# Side-chain replacements in a minibinder for a Thermotogae flavodoxin-like protein

Target, a flavodoxin-like domain-containing protein from Thermotogae: MKICVIYDTKKNSTKVFSEWIKEDIQQHNIDVDIFKYNEFNNKYDYDLFIIGSPIYYEKPLKGIMKFLEENSSILKEKKTAVFIVCMAQLFGKATEKYIKNHYLRPLEEKVGDLVVESGVFWGWIRKINEKDRDKVKKWVNEIVKKLGD

Starting binder, 93 residues: MTPKEIEKIKKKIRKLQKKVRKFIKKNGLSRQTYDNIETVFTLTLQFLSQIIEMVKSGELTEEEAADIVNQALMTMTNPITFILQEGLAEAAS

The starting binder met the target through helices 2 and 3 and the loop between them. The site included a hydrophobic patch (target M87, L90, F91 and I125), a loop offering hydrogen bonds (target Y56, Y57 and E58), and a helical face (target A94, T95, K97, Y98 and H102).

All structures were modelled, and every binding verdict is a prediction drawn from those models, not a measurement. Each variant was built on the current lead, initially the starting binder. Residues belong to the binder unless marked as the target's.

## F47Y, E59F, F82L

F47 in helix 2 lay against target M87, L90 and I125, and F82 in helix 3 against target K97, Y98 and H102. Loop residue E59 had no lasting contact. Against the current lead, predicted binding was judged far worse. The variant could not be placed reliably, leaving the responsible replacement unknown.

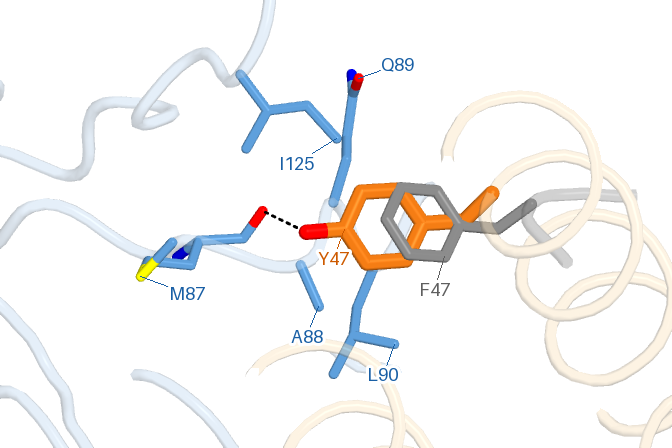
F47Y near target M87, L90 and I125, with the old side chain gray, the new one orange and target residues blue. These views use one predicted model apiece and draw its polar contacts as dashes; the discussion ignores those that don't recur across predictions.

## T44I, Q71I, T75I

T44 grazed target L90, and T75 rested on target F91. Q71 contacted target Y56, Y57 and M87 and hydrogen-bonded to the Y57 backbone. With the lead as baseline, the replacements sharply lowered predicted affinity. No dependable complex emerged. Isoleucine cannot supply glutamine's hydrogen bond, which was one possible cost.

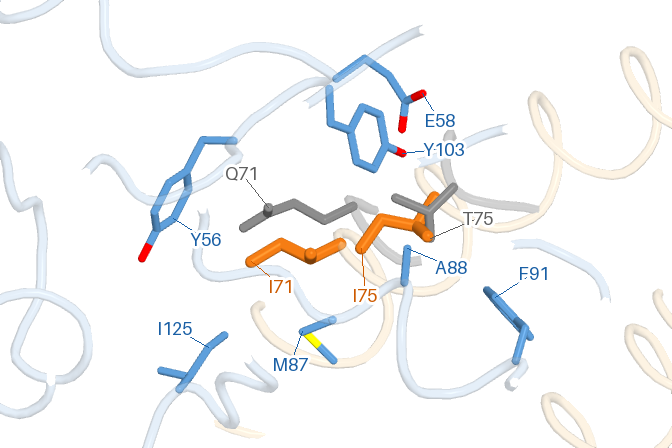
T75I and Q71I near target Y56, E58, M87 and F91.

## L60M, Q71R, M74R, P79Y

Loop residue L60 touched target I125. In helix 3, Q71 bonded to the target Y57 backbone, M74 lay against target Y57 and E58, and P79 against target T95 and Y98. Placed in the lead, these replacements shifted predicted binding unfavorably.

Both arginines kept their neighbors, and Y79 additionally reached target L90, but M60 only brushed target I125 and the backbone hydrogen bond disappeared. Touching the same residues was perhaps no substitute for that bond.

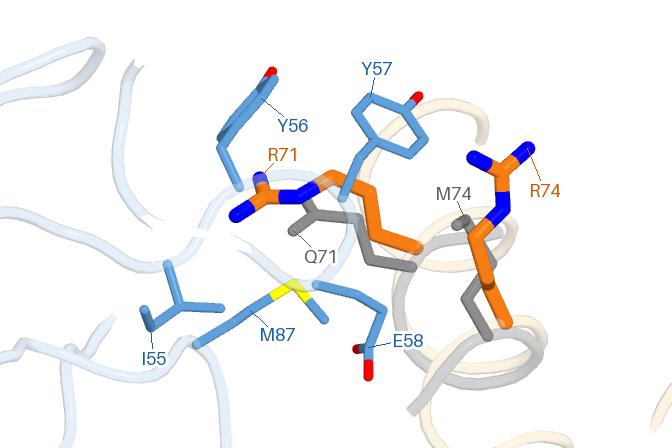
Q71R and M74R near target Y56, Y57, E58 and M87.

## E64Q, D67G

Both positions were in helix 3, where E64 had no regular partner and D67 hydrogen-bonded to target Y56 and Y57. The variant's computed binding was judged far worse than the lead's.

Q64 stayed unengaged, G67 just skimmed target Y57, and F47 and T75 lost target L90 and F91, respectively. Glycine removed the hydrogen-bonding carboxylate and may also have loosened the helix.

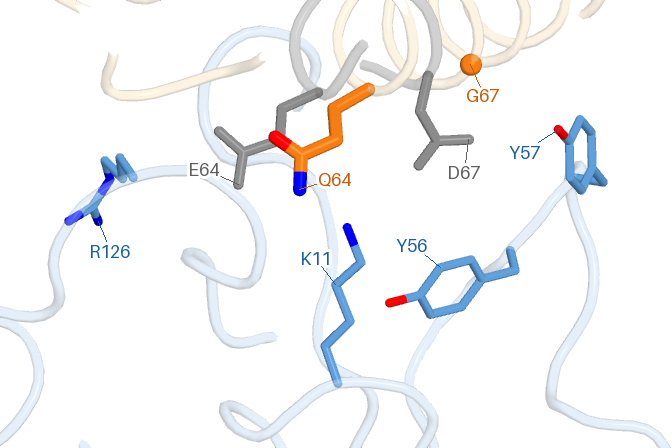
D67G and E64Q near target K11, Y56, Y57 and R126.

## Q71R, P79A, F82K

Q71 engaged the target's Y56–Y57 loop, while P79 and F82 both rested on target Y98. Relative to the lead, the combination greatly reduced expected affinity. Its binding mode was too uncertain to interpret, although losing the glutamine and the aromatic ring together could have weakened separate parts of the interface.

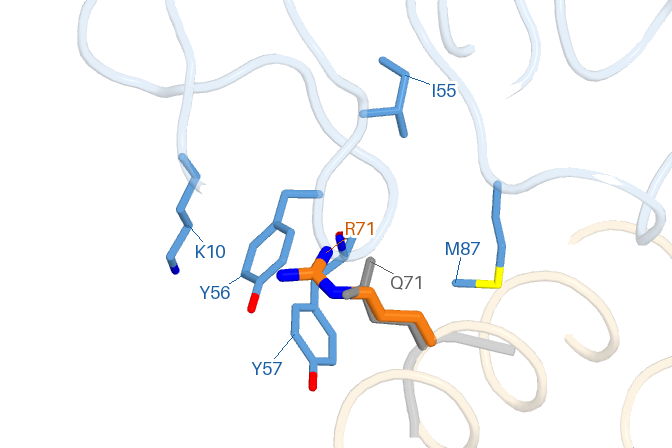
Q71R near target Y56, Y57 and M87, with the variant laid onto the earlier design's pose.

## F47Y, A72D, I83Y

F47 and A72 both contacted target L90, and I83 lightly touched target A94. Introduced into the lead, the three moved predicted binding strongly downward. No trustworthy arrangement was found. A charged aspartate beside a leucine was a plausible liability, but it was not tested alone.

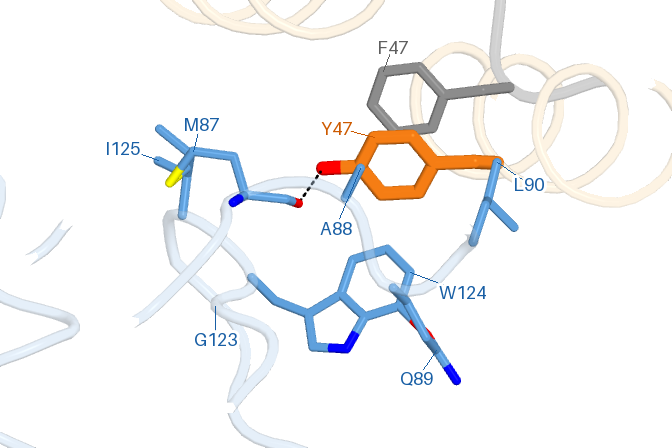
F47Y near target M87, L90, W124 and I125.

## L60Y, T75I, F82S

L60 sat against target I125, T75 against target F91, and F82 across target K97, Y98 and H102. Compared with the lead, modelled binding was rated much worse.

Y60 hydrogen-bonded to the target I125 backbone, and I75 reached target M87, L90 and F91. However, S82 kept only a faint contact with target Y98, and E86 no longer lay against target K97. Losing the broad phenyl surface may have outweighed the new contacts.

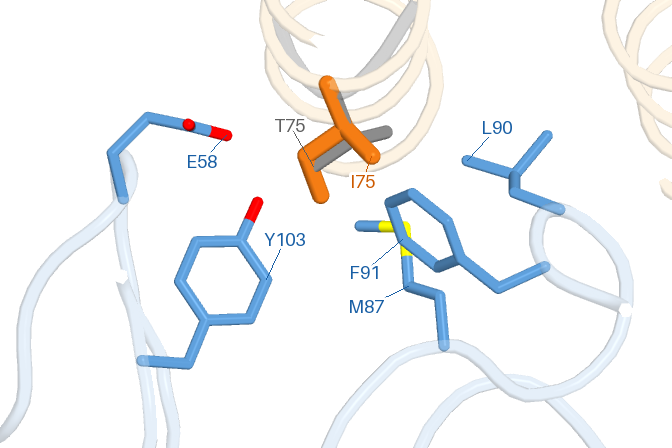
T75I near target M87, L90 and F91.

## T44I, D67Y, E86D

T44 was at the edge of target L90, D67 bonded to target Y56 and Y57, and E86 formed a salt bridge with target K97. Taking the lead as reference, predicted affinity fell steeply. The complex could not be modelled with confidence. A bulky ring at 67 and a shorter acid at 86 might each have disturbed a polar pairing.

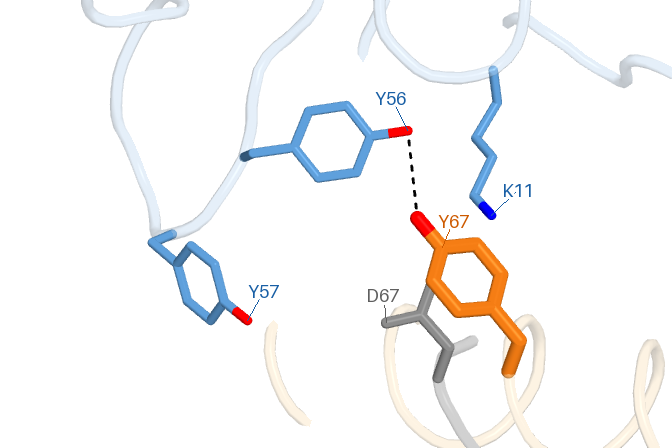
D67Y near target K11, Y56 and Y57.

## D67I, F82V

D67 bonded to the target's adjacent tyrosines, Y56 and Y57, and F82 spanned target K97, Y98 and H102. In the lead, this pair shifted computed binding very unfavorably.

I67 scarcely reached target Y57, and V82 retained only target Y98. New contacts from I68 to target W124 and T75 to target A88 apparently could not offset the lost hydrogen bonds and aromatic coverage.

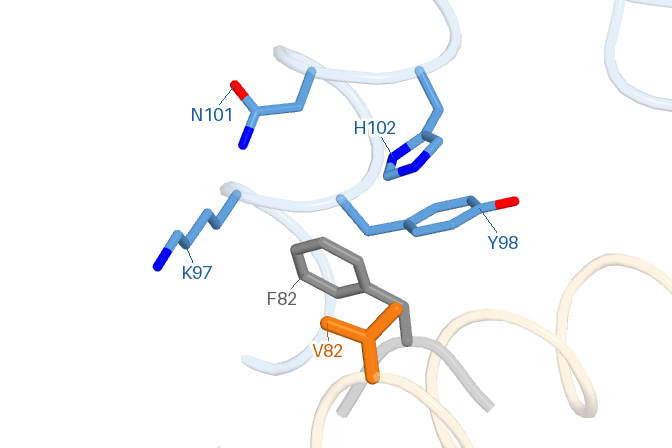
F82V near target K97, Y98 and H102.

## T44S, I68M, N70H, N78V

T44 grazed target L90, I68 contacted target M87 and I125, and N70 lay against target Y57. N78 touched target Y98 and hydrogen-bonded to target E58. Predicted binding was judged far below the lead's. Without a credible complex the cause stayed open, though valine could not have kept the bond to target E58.

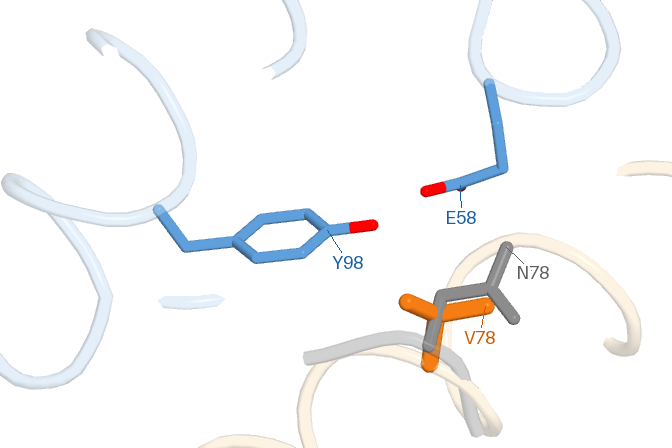
N78V near target E58 and Y98.

## L43S, L60Y

L43 in helix 2 rested on target L90, and L60 in the loop on target I125. With the lead as baseline, the pair raised predicted affinity and was carried forward.

S43 contacted target F91, while Y60 only brushed target I125 and R126. Elsewhere, T39 gained target F91, F47 gained target W122, and T75 gained target M87. A smaller residue at 43 may have let helix 2 settle more fully against the hydrophobic patch, although neither replacement was isolated.

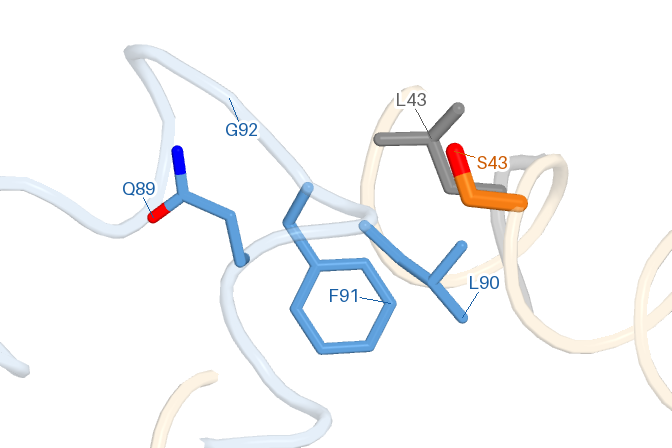
L43S near target L90 and F91.

## E59T, D67E, Q71R, F82L

E59 grazed target K127. D67 and Q71 held their hydrogen bonds to the target's Y56–Y57 loop, and F82 covered target K97, Y98 and H102. Placed in the new lead, the four shifted predicted binding sharply for the worse.

T59 was unengaged. E67 formed a salt bridge with target K11 and R71 bonded to target Y56, but both left target Y57. L82 lost target K97, and M74, T75 and N78 each lost an interaction with target E58. The longer polar side chains may have fitted this loop poorly despite keeping their capacity to bond.

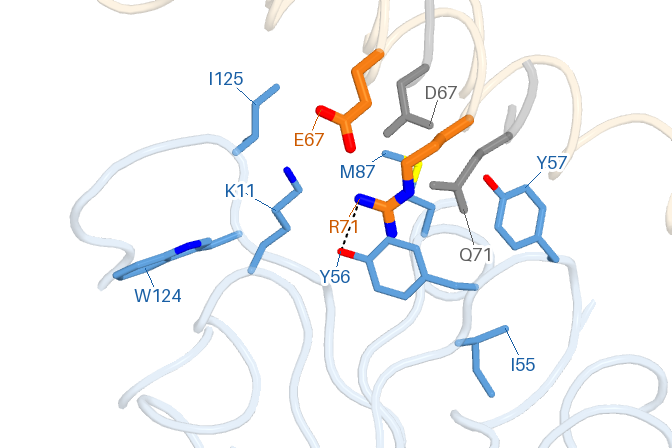
Q71R and D67E near target K11, Y56 and Y57.

## D35N, I37V, T39V

All three positions were in helix 2. D35 and I37 had no persistent contacts, while T39 lay against target F91 and A94. Modelled binding was judged better than the lead's, and this variant became the current lead.

N35 and V37 remained unengaged, V39 kept the same partners, and I68 gained target W124. Exchanging threonine's hydroxyl for a methyl plausibly suited this nonpolar spot at little change in size, though the other replacements could have contributed indirectly.

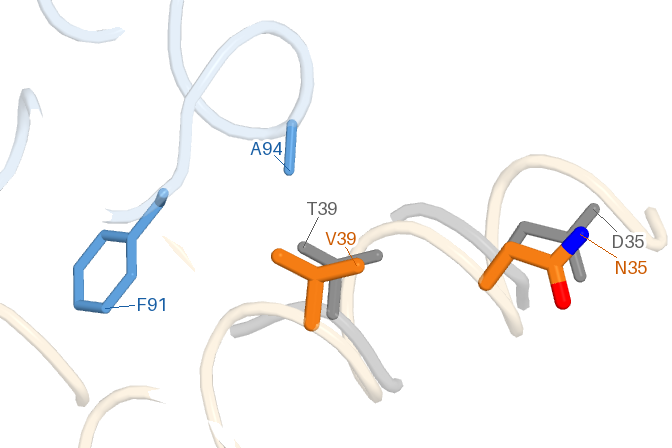
T39V and D35N, shown with target F91 and A94.

## V39Y, D67L

V39 touched target F91 and A94. In this lead, D67 formed a salt bridge with target K11 and a hydrogen bond with target Y57. From that baseline, the pair greatly lowered expected affinity.

Y39 kept only target F91, L67 had no lasting partner, and F47 lost target W124. Leucine could reproduce neither polar interaction, and tyrosine may have been too large for position 39.

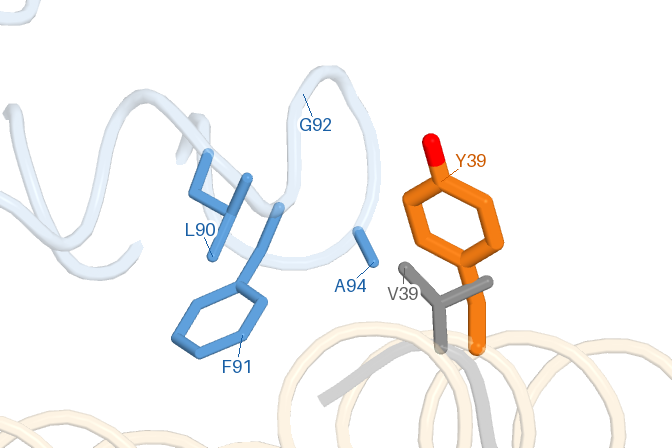
V39Y near target F91 and A94.

## S43G, F47Y

S43 contacted target L90 and F91, and F47 sat among target M87, L90, W122, W124 and I125. Placed in the lead, the pair left predicted binding about where it was and was not adopted.

G43 only skimmed its partners, while Y47 kept all but target L90. Retaining an aromatic ring probably preserved most of the packing, so tyrosine at 47 was not necessarily behind the earlier losses.

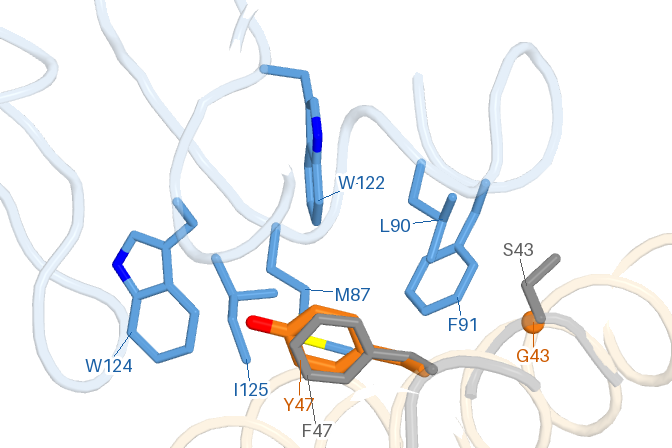
F47Y and S43G near target M87, L90, F91, W122 and I125.

## S43G, F47Y, Y60L, P79A

S43 and F47 faced the hydrophobic patch as before. Y60 lay against target R126, and P79 against target T95 and Y98. Computed binding was judged better than the lead's, and all four replacements were carried forward.

G43 and A79 made only light contacts, and Y47 touched target M87, L90, W122 and I125. The restored L60 returned to target I125, M54 gained target R126, and I68 and Q71 lost target W124. Since S43G with F47Y had been neutral, the gain appeared to require Y60L, P79A or both. Leucine may have suited target I125, and alanine may have regularized helix 3.

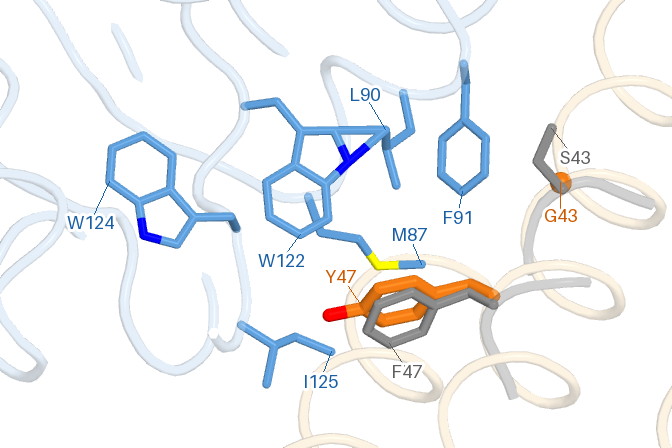
F47Y and S43G beside target M87, L90, F91, W122 and I125.

## N36L, D67W, M74H, F82V

N36 touched target A94, D67 bonded to target Y57, M74 lay against target Y57 and E58, and F82 spanned target K97, Y98 and H102. With the updated lead as baseline, predicted affinity dropped substantially.

L36 kept target A94. W67 lay against target K10, K11 and Y56 without the hydrogen bond, H74 lost target E58, and V82 lost target K97. Added bulk at 67 seemingly could not make up for these losses.

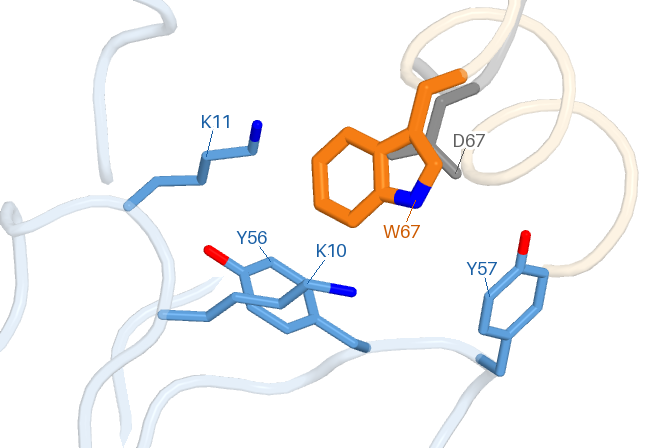
D67W near target K10, K11, Y56 and Y57.

## V39Y, Y47H, E59A

V39 contacted target F91 and A94, Y47 occupied the hydrophobic patch, and E59 made a backbone hydrogen bond with target R126. Introduced into the lead, the replacements shifted predicted binding unfavorably.

Y39 kept both partners, but H47 only grazed target L90 and I125, and A59 disengaged. A72 and T75 also lost target M87. Histidine was probably too small and polar to fill the patch, though its effect was not separated.

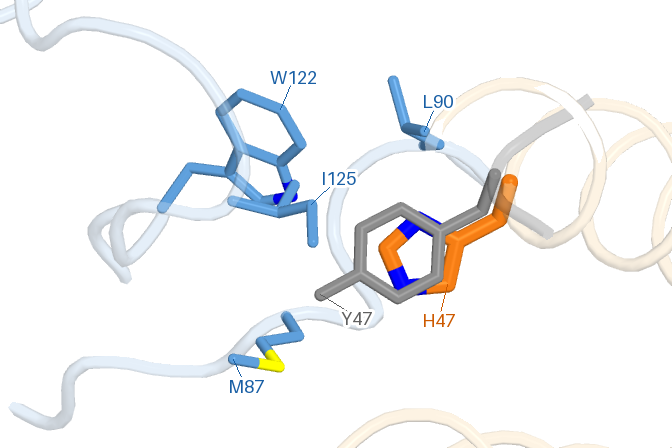
Y47H near target M87, L90, W122 and I125.

## What the predictions favored

The best design came from the S43G, F47Y, Y60L and P79A variant. Its interface was modelled confidently, and its predicted binding was far better than the start's. The net replacements were D35N, I37V, T39V, L43G, F47Y and P79A.

Final binder: MTPKEIEKIKKKIRKLQKKVRKFIKKNGLSRQTYNNVEVVFTGTLQYLSQIIEMVKSGELTEEEAADIVNQALMTMTNAITFILQEGLAEAAS

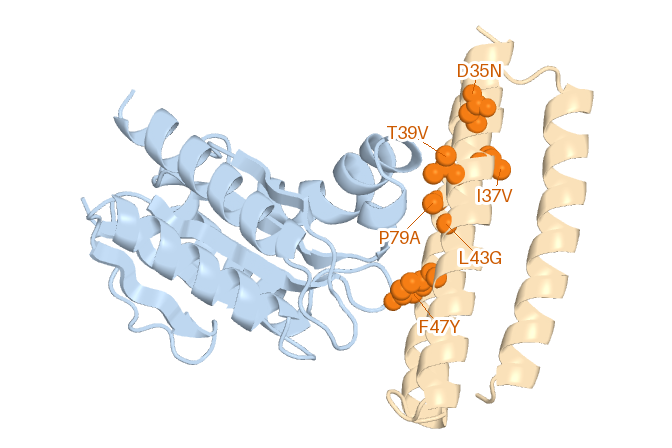
The final complex, with the target pale blue, the binder pale orange and side chains that differ from the start as orange spheres.

At the target's hydrophobic patch, the predictions favored phenylalanine or tyrosine at 47, a small serine or glycine at 43, and compact valine at 39 against target F91 and A94. M54, L60 and I68 surrounded target I125, and A72 met target M87.

At the target's polar loop, they favored keeping D67 and Q71 bonded to target Y57, with T75 and N78 bonded to target E58. Farther along helix 3, they favored F82 across target K97, Y98 and H102, with alanine accommodated at 79. Salt bridges from E86 to target K97 and from E64 to target R126 flanked the final interface.

Every variant that replaced D67, Q71 or F82 was predicted to bind worse, even when D67E preserved the charge. Tyrosine at 39, histidine at 47, aspartate at 72 and isoleucine at 75 also appeared only in poorer variants. Because replacements came in groups, these are cautions and not isolated effects. Overall, the predictions favored refining the nonpolar fit while preserving the hydrogen bonds to the target's loop and the aromatic side chains at 47 and 82.